Designing a minibinder for a PhoU domain-containing protein from Marinitoga

The target is a PhoU domain-containing protein from the bacterium Marinitoga, and the binder is a 65-residue helical miniprotein. The site poses a mixed chemical problem. Its middle is greasy, lined with phenylalanine, leucine and methionine, while lysines and arginines crowd its edges. A binder has to bury oily side chains in the middle and still offer acidic partners to the positive charges around it.

No laboratory affinity measurements support what follows: structures and binding outcomes alike are computed.

Target sequence: MIELLSEKTQKEVISFHNEILKMGRLVQGMFLKFKDAFFEKNASLSEEIIKQDMRVDFIEARLEYKSMEILAINNLYGTYFKVVFLGNKIIGILESMADLCEIMAKNNLDLLSYPNSINPYQFEDLFDISQNMLGESLKLFSNIVENKNTHITRESIELAKMICKTDTEVDALYNAFKRNLMGKVRKDNFRSIMANIEILSNLEKFSDLTTNIAEYSIFILTGDRYKCSKEGFDIFYSLGE
Starting binder sequence: MTEEEIDAARRQFVREYEDPELLAELARFLRRVADVVGDRPVLLRDLAEAAERGAAELDERRRRR

Predicted starting complex, target first:
């Protein structure tokens, strides 16, 4: 049942949801900047990303405070409450993803100092896939607002299934790249190889976090708790199964 | 909220979330909000306690099975 809320309260929750999307677009921009810094071997861009983390931290704190203001003034139940509560979980995920961009930027600065560098373009597909997964997870989160119908709900579940499947492909690609790099380890390239593996590992974590955004978004949209696992994106039942 | 209303809210949280870990996260969220803005107007600490009881009941049922 749709909860009756004042027009003002509905606007506040929608505004909160939109602010999370803006935060998501900022994280997308940070990832794109890291992608450029990595492929162009750019120390200055890497240093910029490291400085940007403070801005994301500020936005996180502000949105958490806004969620508390909404709950202090309003009695929320149902879907609107889920938006505020699970929106806060998504804010934390986005901050973690920004932290990963900062960590990768620091790793890239270390990598640039090492001899016998590896051609970064061999990993381009993994970066492109990770970029697309964040975009798709934010699109899924954007679908929560307003007049949902069976078609939009079905499309959203299919999008979440695709994100979950793609994360399995990212895991497989990362493991294949790691094995190949480990096979090429020598005394003169060890630091370069390990720095690349560390960046790719954090990229895999970045991609995994997009599935958590998808899981929470589907819970808000459908009321059903879905989980991404090796077997796919399926309803989670803690009591019955 | 009366005791009966809090108990009804606890049962509703359990039914809607069906995940003791998520209910524990919900309780922590509600307590954090109450610490920052106080218990007005919604008795946030009472709702947090309801979520905690729901999580404990789910965990206990899982252990008995």
């Amino acid at each position: 049942m749709i909860e009756l809320l004042s027009e003002k309260t509905q606007k506040e929750v929608i505004s909160f949801h939109n602010e999370i999307l803006k935060m998501g677009r900022l994280v997308q921009g940070m990832f794109l900047k890291f992608k450029d810094a990595f492929f162009e071997k750019n120390a200055s861009l890497s240093e910029e990303i490291i400085k940007q983390d403070m801005r994301v931290d500020f936005i996180e704190a502000r949105l958490e405070y806004k969620s508390m203001e909404i709950l202090a003034i309003n009695n929320l139940y149902g879907t609107y409450f889920k938006v505020v509560f699970l929106g806060n979980k998504i804010i934390g995920i986005l901050e973690s993803m920004a932290d990963l961009c900062e960590i990768m930027a620091k790793n890239n600065l270390d990598l640039l100092s090492y001899p016998n560098s590896i051609n970064p373009y061999q990993f381009e597909d993994l970066f492109d896939i990770s970029q697309n997964m964040l975009g798709e997870s934010l699109k899924l989160f954007s679908n929560i607002v307003e007049n949902k119908n069976t078609h939009i709900t079905r499309e959203s579940i299919e999008l979440a299934k695709m994100i979950c499947k793609t994360d399995t492909e990212v895991d497989a690609l990362y493991n294949a790249f790691k094995r190949n790099l480990m096979g090429k380890v020598r005394k003169d390239n060890f630091r370069s190889i390990m720095a690349n593996i560390e960046i790719l590992s954090n990229l895999e974590k970045f991609s995994d976090l997009t599935t958590n955004i998808a899981e929470y978004s589907i819970f808000i949209l459908t009321g059903d708790r879905y989980k991404c696992s090796k077997e796919g994106f399926d309803i989670f039942y803690s009591l019955g199964e | 909220m009366t005791e009966e209303e809090i108990d009804a809210a606890r049962r509703q949280f359990v039914r809607e979330y069906e995940d003791p870990e998520l209910l524990a996260e919900l309780a922590r969220f509600l307590r954090r909000v109450a610490d920052v803005v106080g218990d007005r107007p919604v008795l946030l600490r009472d709702l947090a306690e309801a979520a905690e009881r729901g999580a404990a009941e789910l965990d206990e049922r899982r252990r008995r099975r």

In the starting model, the binder's second helix does most of the work. Its Leu22, Leu26, Phe29, Leu30, Val33, Val36 and Val37 run along a target surface that includes Met68, Leu71, Phe81, Phe85 and Phe219. Around them, the binder's Glu16, Asp19 and Glu25 form salt bridges with the target's Lys82, Arg225, Lys227 and Lys89. Each design below changes one or two binder residues in the best design so far.

The first design carries the substitution L26Y. Leu26 sits on helix 2 and packs against the target's Phe81 and Phe85. Following L26Y, this binder is predicted to bind the target much more weakly, so the starting design stays the best so far. The model finds no dependable placement for Tyr26. A likely reason is that tyrosine is bulkier than leucine and brings a polar hydroxyl to a greasy spot.

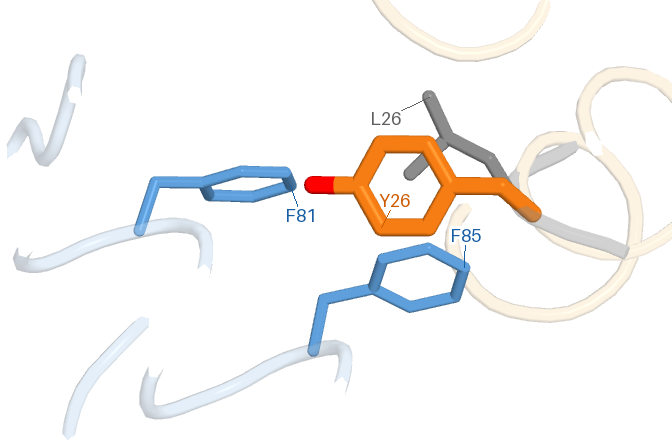
Close-up of L26Y laid onto the earlier design's pose, with the old side chain gray, the new one orange and the target's Phe81 and Phe85 blue. In every panel, a dashed line is a polar contact in that particular model; the text goes by what most predictions agree on, which may be fewer bonds.

Next comes F29D, one helical turn further on. Phe29 touches the target's Leu71, Phe85 and Asn88. Binding was evaluated computationally for F29D, which is predicted to hurt it badly, and the starting design is kept. Asp29 has no reliable position in the model. Aspartate is small and charged, so it probably cannot replace an aromatic ring among oily neighbors.

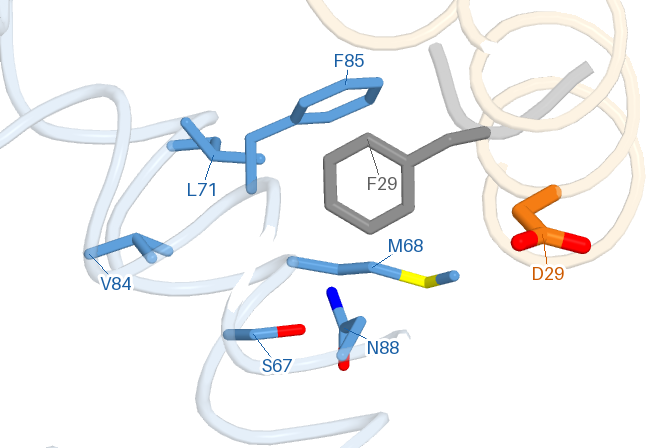
Close-up of F29D with the target's Ser67, Met68, Leu71, Val84, Phe85 and Asn88.

The third design tests E25H. Glu25, also on helix 2, forms a salt bridge with the target's Lys89. The E25H variant's affinity for the target is estimated to be far lower than that of the starting design, which remains the one to build on. No trustworthy pose emerges for His25. The substitution gives up the negative charge that faced a lysine, which plausibly accounts for the loss.

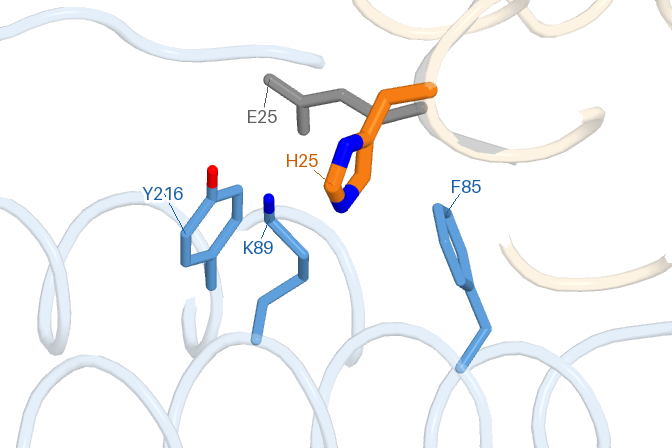
Close-up of E25H laid onto the earlier design's pose, with the target's Phe85, Lys89 and Tyr216.

A double substitution follows: L30I and V42L. Leu30 packs on the target's Phe81 from helix 2, while Val42 lies in a loop with no steady target contact. Binding-wise, the L30I, V42L variant is predicted to be severely impaired, and it is set aside. Neither new residue can be placed with confidence. Both swaps trade one oily side chain for another, so the contacts do not explain the size of the drop, nor which change matters more.

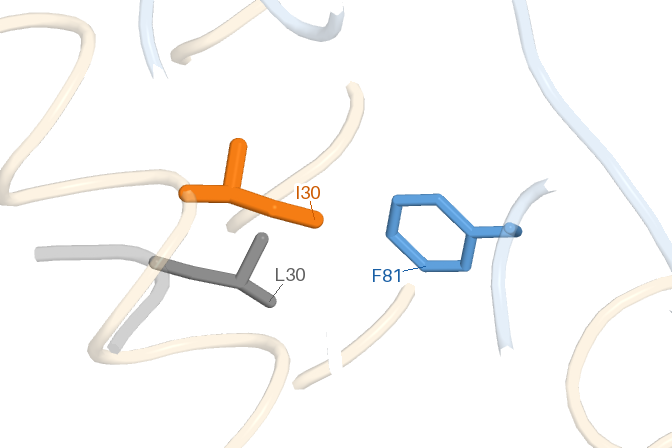
Close-up of L30I with the target's Phe81.

The next pair, P41E and L58G, falls outside the main contact surface. Pro41 is in a loop and Leu58 on helix 3, and neither steadily touches the target. Following P41E and L58G, this binder is expected to bind the target much more weakly, so the starting design again carries forward. The new residues have no well-defined positions. With no contacts to lose, the cause may lie in the binder's own fold, since glycine makes a helix more flexible, but the two effects cannot be separated.

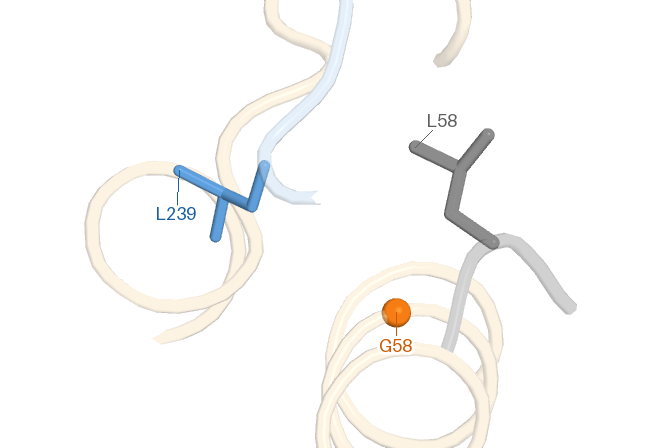
Close-up of L58G with the target's Leu239.

Another design combines P20H and R32I, both on helix 2. Pro20 has no steady target contact, and Arg32 only grazes the target's Met68. Binding was modelled for P20H with R32I, which together are predicted to hurt it greatly; the starting design holds its place. Neither His20 nor Ile32 settles into a credible pose. The earlier contacts are too slight to explain the result, and neither substitution can be blamed alone.

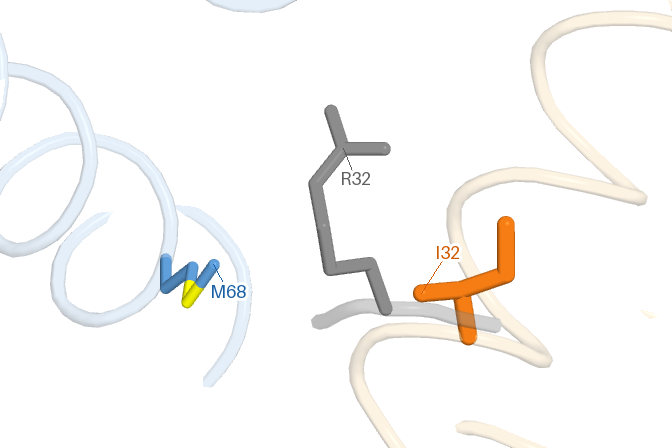
Close-up of R32I with the target's Met68.

Y17N moves to the loop just before helix 2, where Tyr17 packs against two target rings, Phe85 and Phe219. The Y17N variant's affinity for the target is estimated to be far lower than that of the best design so far, still the starting one. The model gives Asn17 no firm location. Asparagine is smaller, polar and not aromatic, so it probably cannot restore the packing against those rings.

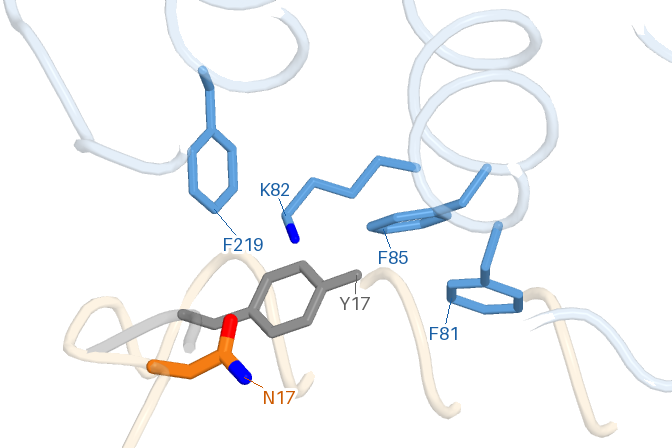
Close-up of Y17N laid onto the earlier design's pose, with the target's Phe81, Lys82, Phe85 and Phe219.

E25I returns to the residue paired with the target's Lys89, this time with an oily replacement. Binding-wise, the E25I variant is predicted to be much impaired, and it is not kept. Ile25 lacks a convincing pose. Isoleucine has no charge to offer the lysine, which is the likely weakness here.

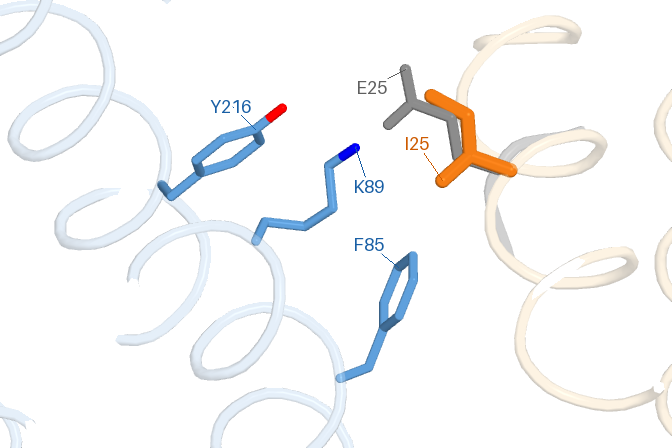
Close-up of E25I laid onto the earlier design's pose, with the target's Phe85, Lys89 and Tyr216.

E25W puts a large aromatic side chain at the same position, again in place of the glutamate that pairs with Lys89. Following E25W, this binder is predicted to bind the target much more weakly, leaving the starting design as the best so far. Trp25 cannot be positioned reliably. Size and aromaticity do not appear to make up for the missing negative charge.

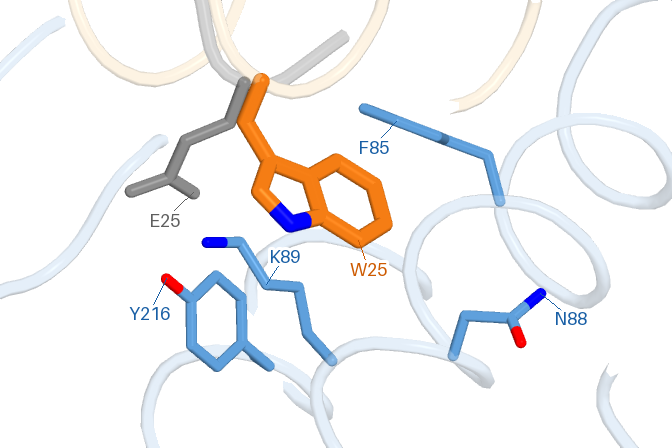
Close-up of E25W with the target's Phe85, Asn88, Lys89 and Tyr216.

L44W changes the start of helix 3, where Leu44 makes no steady contact with the target. Binding was evaluated in the model for L44W, which is predicted to help it greatly, and this design becomes the new best. Trp44 packs on the target's Leu71, Ile73 and Leu76. Elsewhere, the binder's Glu25 now also packs on Phe85, and its Phe29 on Met68. The likely reason is that a large aromatic side chain covers oily target surface that leucine left untouched.

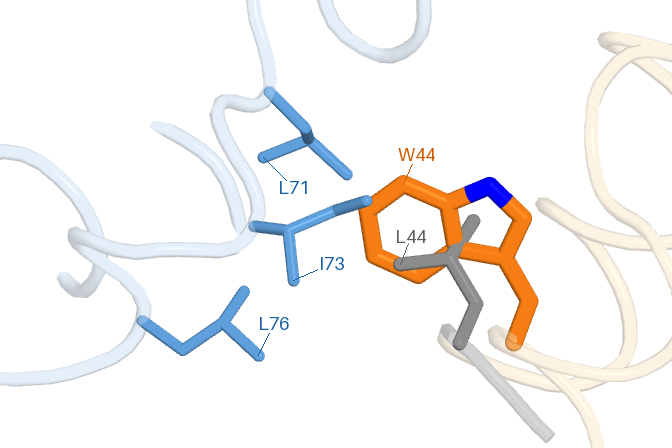
Close-up of L44W with the target's Leu71, Ile73 and Leu76.

E18P is built on the L44W design. Glu18, in the loop before helix 2, makes only marginal contact with the target's Ser238. The E18P variant's affinity for the target is estimated to be higher than that of the best design so far, and it takes over that role. Pro18 touches Ser238 just as lightly, while the binder's Leu22 gains packing on Leu86. Direct contacts at position 18 do not explain the gain; proline's stiffer backbone may help hold the loop in shape.

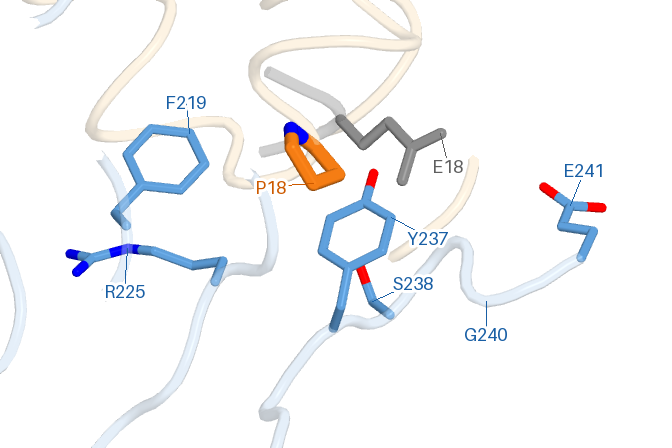
Close-up of E18P with the target's Phe219, Arg225, Tyr237, Ser238, Gly240 and Glu241.

The next design joins E25D to V37F. Glu25 still pairs with the target's Lys89, and Val37, near the end of helix 2, barely reaches Met68. Binding-wise, the E25D, V37F variant is predicted to be about unchanged, so the E18P design stays in front. Asp25 keeps the salt bridge and packs on Phe85 and Lys89. Phe37 spreads over Tyr65, Met68, Glu69 and Ala72, but the binder's Val33 loses its packing on Leu71. That loss may offset part of what the larger ring gains.

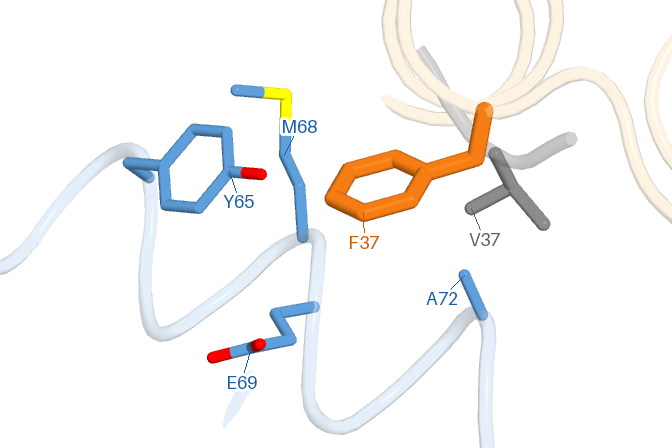
Close-up of V37F with the target's Tyr65, Met68, Glu69 and Ala72.

V14N and P18Y are then tried together. Val14, on helix 1, has no steady target contact, and Pro18 only brushes Ser238. Following V14N and P18Y, this binder is expected to bind the target more weakly, and the E18P design is retained. Asn14 still touches nothing steadily. Tyr18 hydrogen-bonds to the backbone of Gly223 and Arg225 and packs on Arg225, Tyr237 and Ser238. Yet the binder's Asp19 loses its salt bridge with Lys227, and Leu22 its packing on Leu86. Those losses may outweigh the new contacts, though the two substitutions are not separated.

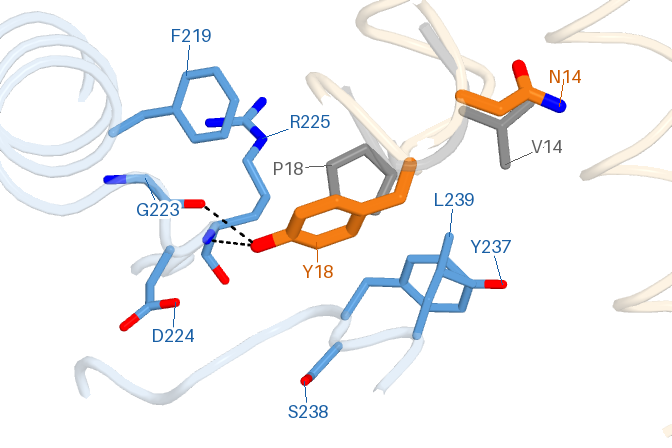
Close-up of P18Y and V14N with the target's Phe219, Gly223, Asp224, Arg225, Tyr237, Ser238 and Leu239.

F29R and L58W form the next pair. Phe29 now packs on the target's Met68, Leu71, Phe85 and Asn88, and Leu58 lightly touches Leu239. Binding was computed for F29R with L58W, which together are predicted to hurt it badly; the E18P design remains the best. The binder shifts on the target, with Arg29 forming salt bridges to Asp110 and Glu198 and packing on Met194. Trp58 has no steady contact. A positive charge suits acidic partners better than the oily patch, which may be why the original arrangement is lost.

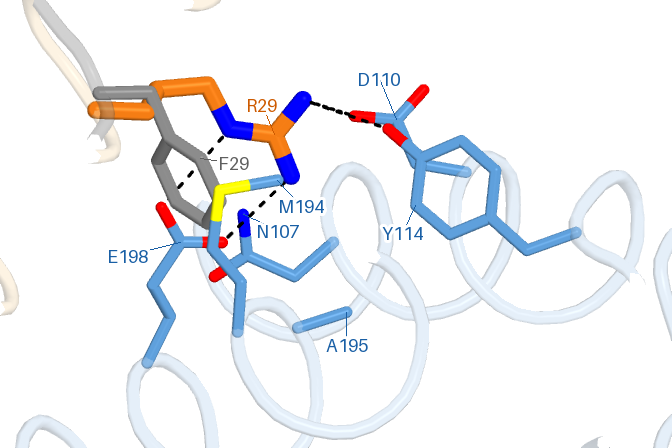
Close-up of F29R, with the old binder laid onto the new pose and the target's Asn107, Asp110, Tyr114, Met194, Ala195 and Glu198.

F29K tests a lysine alone at that position, replacing the same phenylalanine and its packing. The F29K variant's affinity for the target is estimated to be far lower than that of the best design so far, which is unchanged. The binder again adopts a different pose, with Lys29 bonded to Glu198 by a salt bridge and packed on Met194. Here no second substitution clouds the picture: a positive charge at 29 seems incompatible with the greasy site.

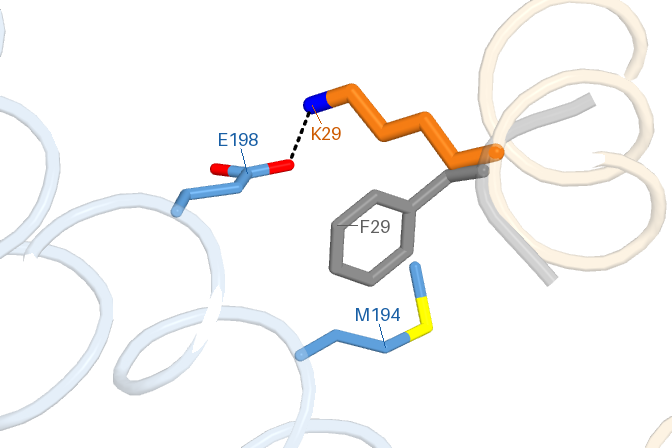
Close-up of F29K, with the old binder laid onto the new pose and the target's Met194 and Glu198.

V37F now appears without a partner, again replacing a valine that barely reaches Met68. Binding-wise, the V37F variant is predicted to be roughly unchanged, and the E18P design is carried on. Phe37 packs on Tyr65, Met68, Glu69 and Ala72, while the binder's Arg32 loses packing on Met68 and Val33 on Leu71. The larger ring probably gains surface in one place at the expense of its neighbors.

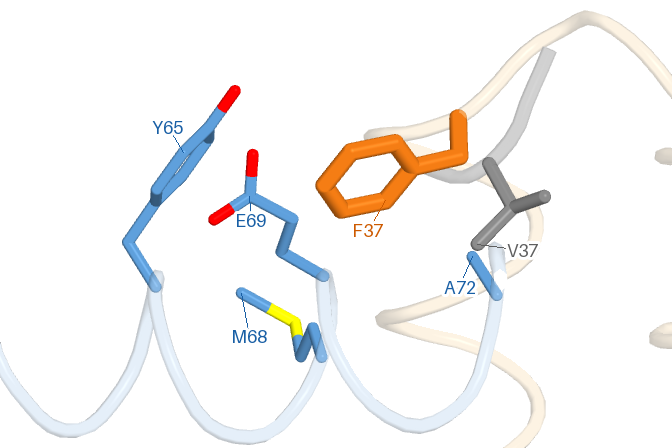
Close-up of V37F with the target's Tyr65, Met68, Glu69 and Ala72.

E25D comes back, now with R40G. Glu25 pairs with Lys89, and Arg40 sits in a loop without steady target contact. Following E25D and R40G, this binder is predicted to bind the target more strongly, and it becomes the best design so far. Asp25 preserves the salt bridge and packs on Phe85 and Lys89; Gly40 touches nothing steadily. The binder's Pro20 gains Phe236 and its Val42 gains Asn75, although Tyr17, Leu22 and Phe29 each lose a contact. Keeping the negative charge fits the result, but the gain cannot be assigned to either substitution.

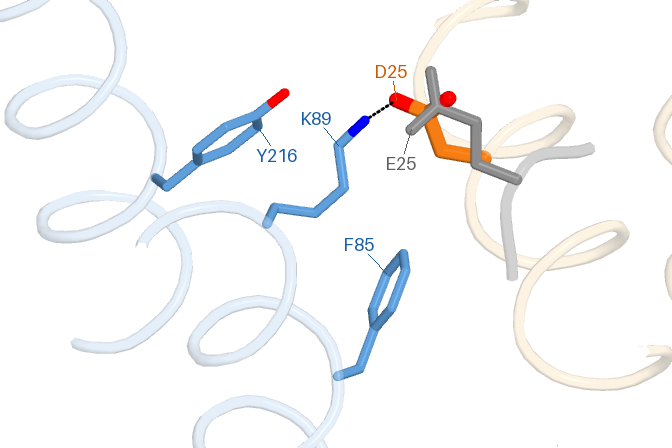
Close-up of E25D with the target's Phe85, Lys89 and Tyr216.

D25G and R32W are made on that design. Asp25 holds Lys89, and Arg32 forms a salt bridge with the target's Glu64. Binding was assessed by modelling for D25G with R32W, which together are predicted to hurt it, so the E25D, R40G design stands. Gly25 barely meets Phe85 and Lys89, and Trp32 packs on Glu64 and Met68. Two salt bridges disappear, and the binder's Arg28 is left near Lys89, a like charge. Lost charge pairing is the probable cause, with the shares of the two changes unknown.

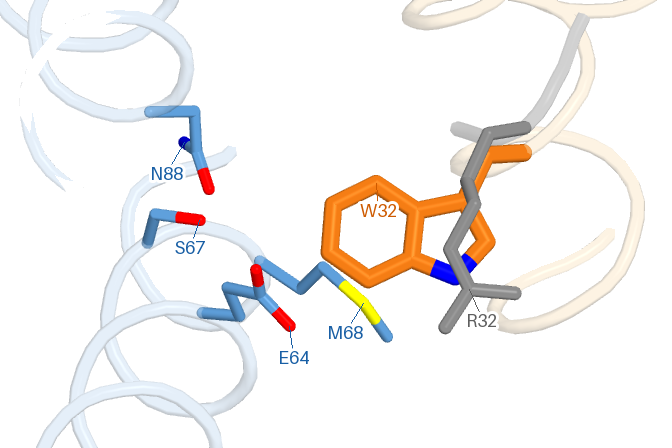
Close-up of R32W with the target's Glu64, Ser67, Met68 and Asn88.

The overall best is therefore the design carrying L44W, E18P, E25D and R40G, with a predicted affinity far above that of the starting design.

Final binder sequence: MTEEEIDAARRQFVREYPDPELLADLARFLRRVADVVGDGPVLWRDLAEAAERGAAELDERRRRR

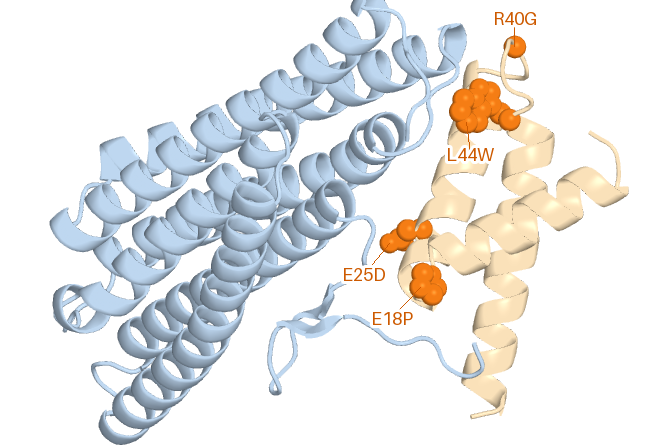
The whole final complex, with the target pale blue, the binder pale orange and the side chains that differ from the start shown as orange spheres.

What does this target want from a binder? The predictions favor an oily stripe along helix 2, with Leu22, Leu26, Phe29, Leu30, Val33, Val36 and Val37 facing the target's greasy surface. Position 29 should stay aromatic and uncharged: aspartate, lysine and, in a paired design, arginine all fare far worse. Leucine is favored over tyrosine at 26, and tyrosine over asparagine at 17. At 37, a larger ring adds contacts without a clear predicted benefit.

Position 25 needs a negative charge for the target's Lys89. Glutamate and aspartate both serve, while histidine, isoleucine and tryptophan do not, and glycine appears in a weaker pair. Asp19, facing Arg225 and Lys227, and Arg32, facing Glu64, also look worth keeping, though Arg32 was only replaced alongside other changes.

Beyond helix 2, tryptophan at 44 is the clearest single gain, reaching oily surface that leucine misses. Proline at 18 is also favored, for reasons the contacts leave open. The main things to avoid are charges in the greasy center, the loss of acidic partners for the basic rim, and the assumption that more contacts at one position mean tighter predicted binding overall.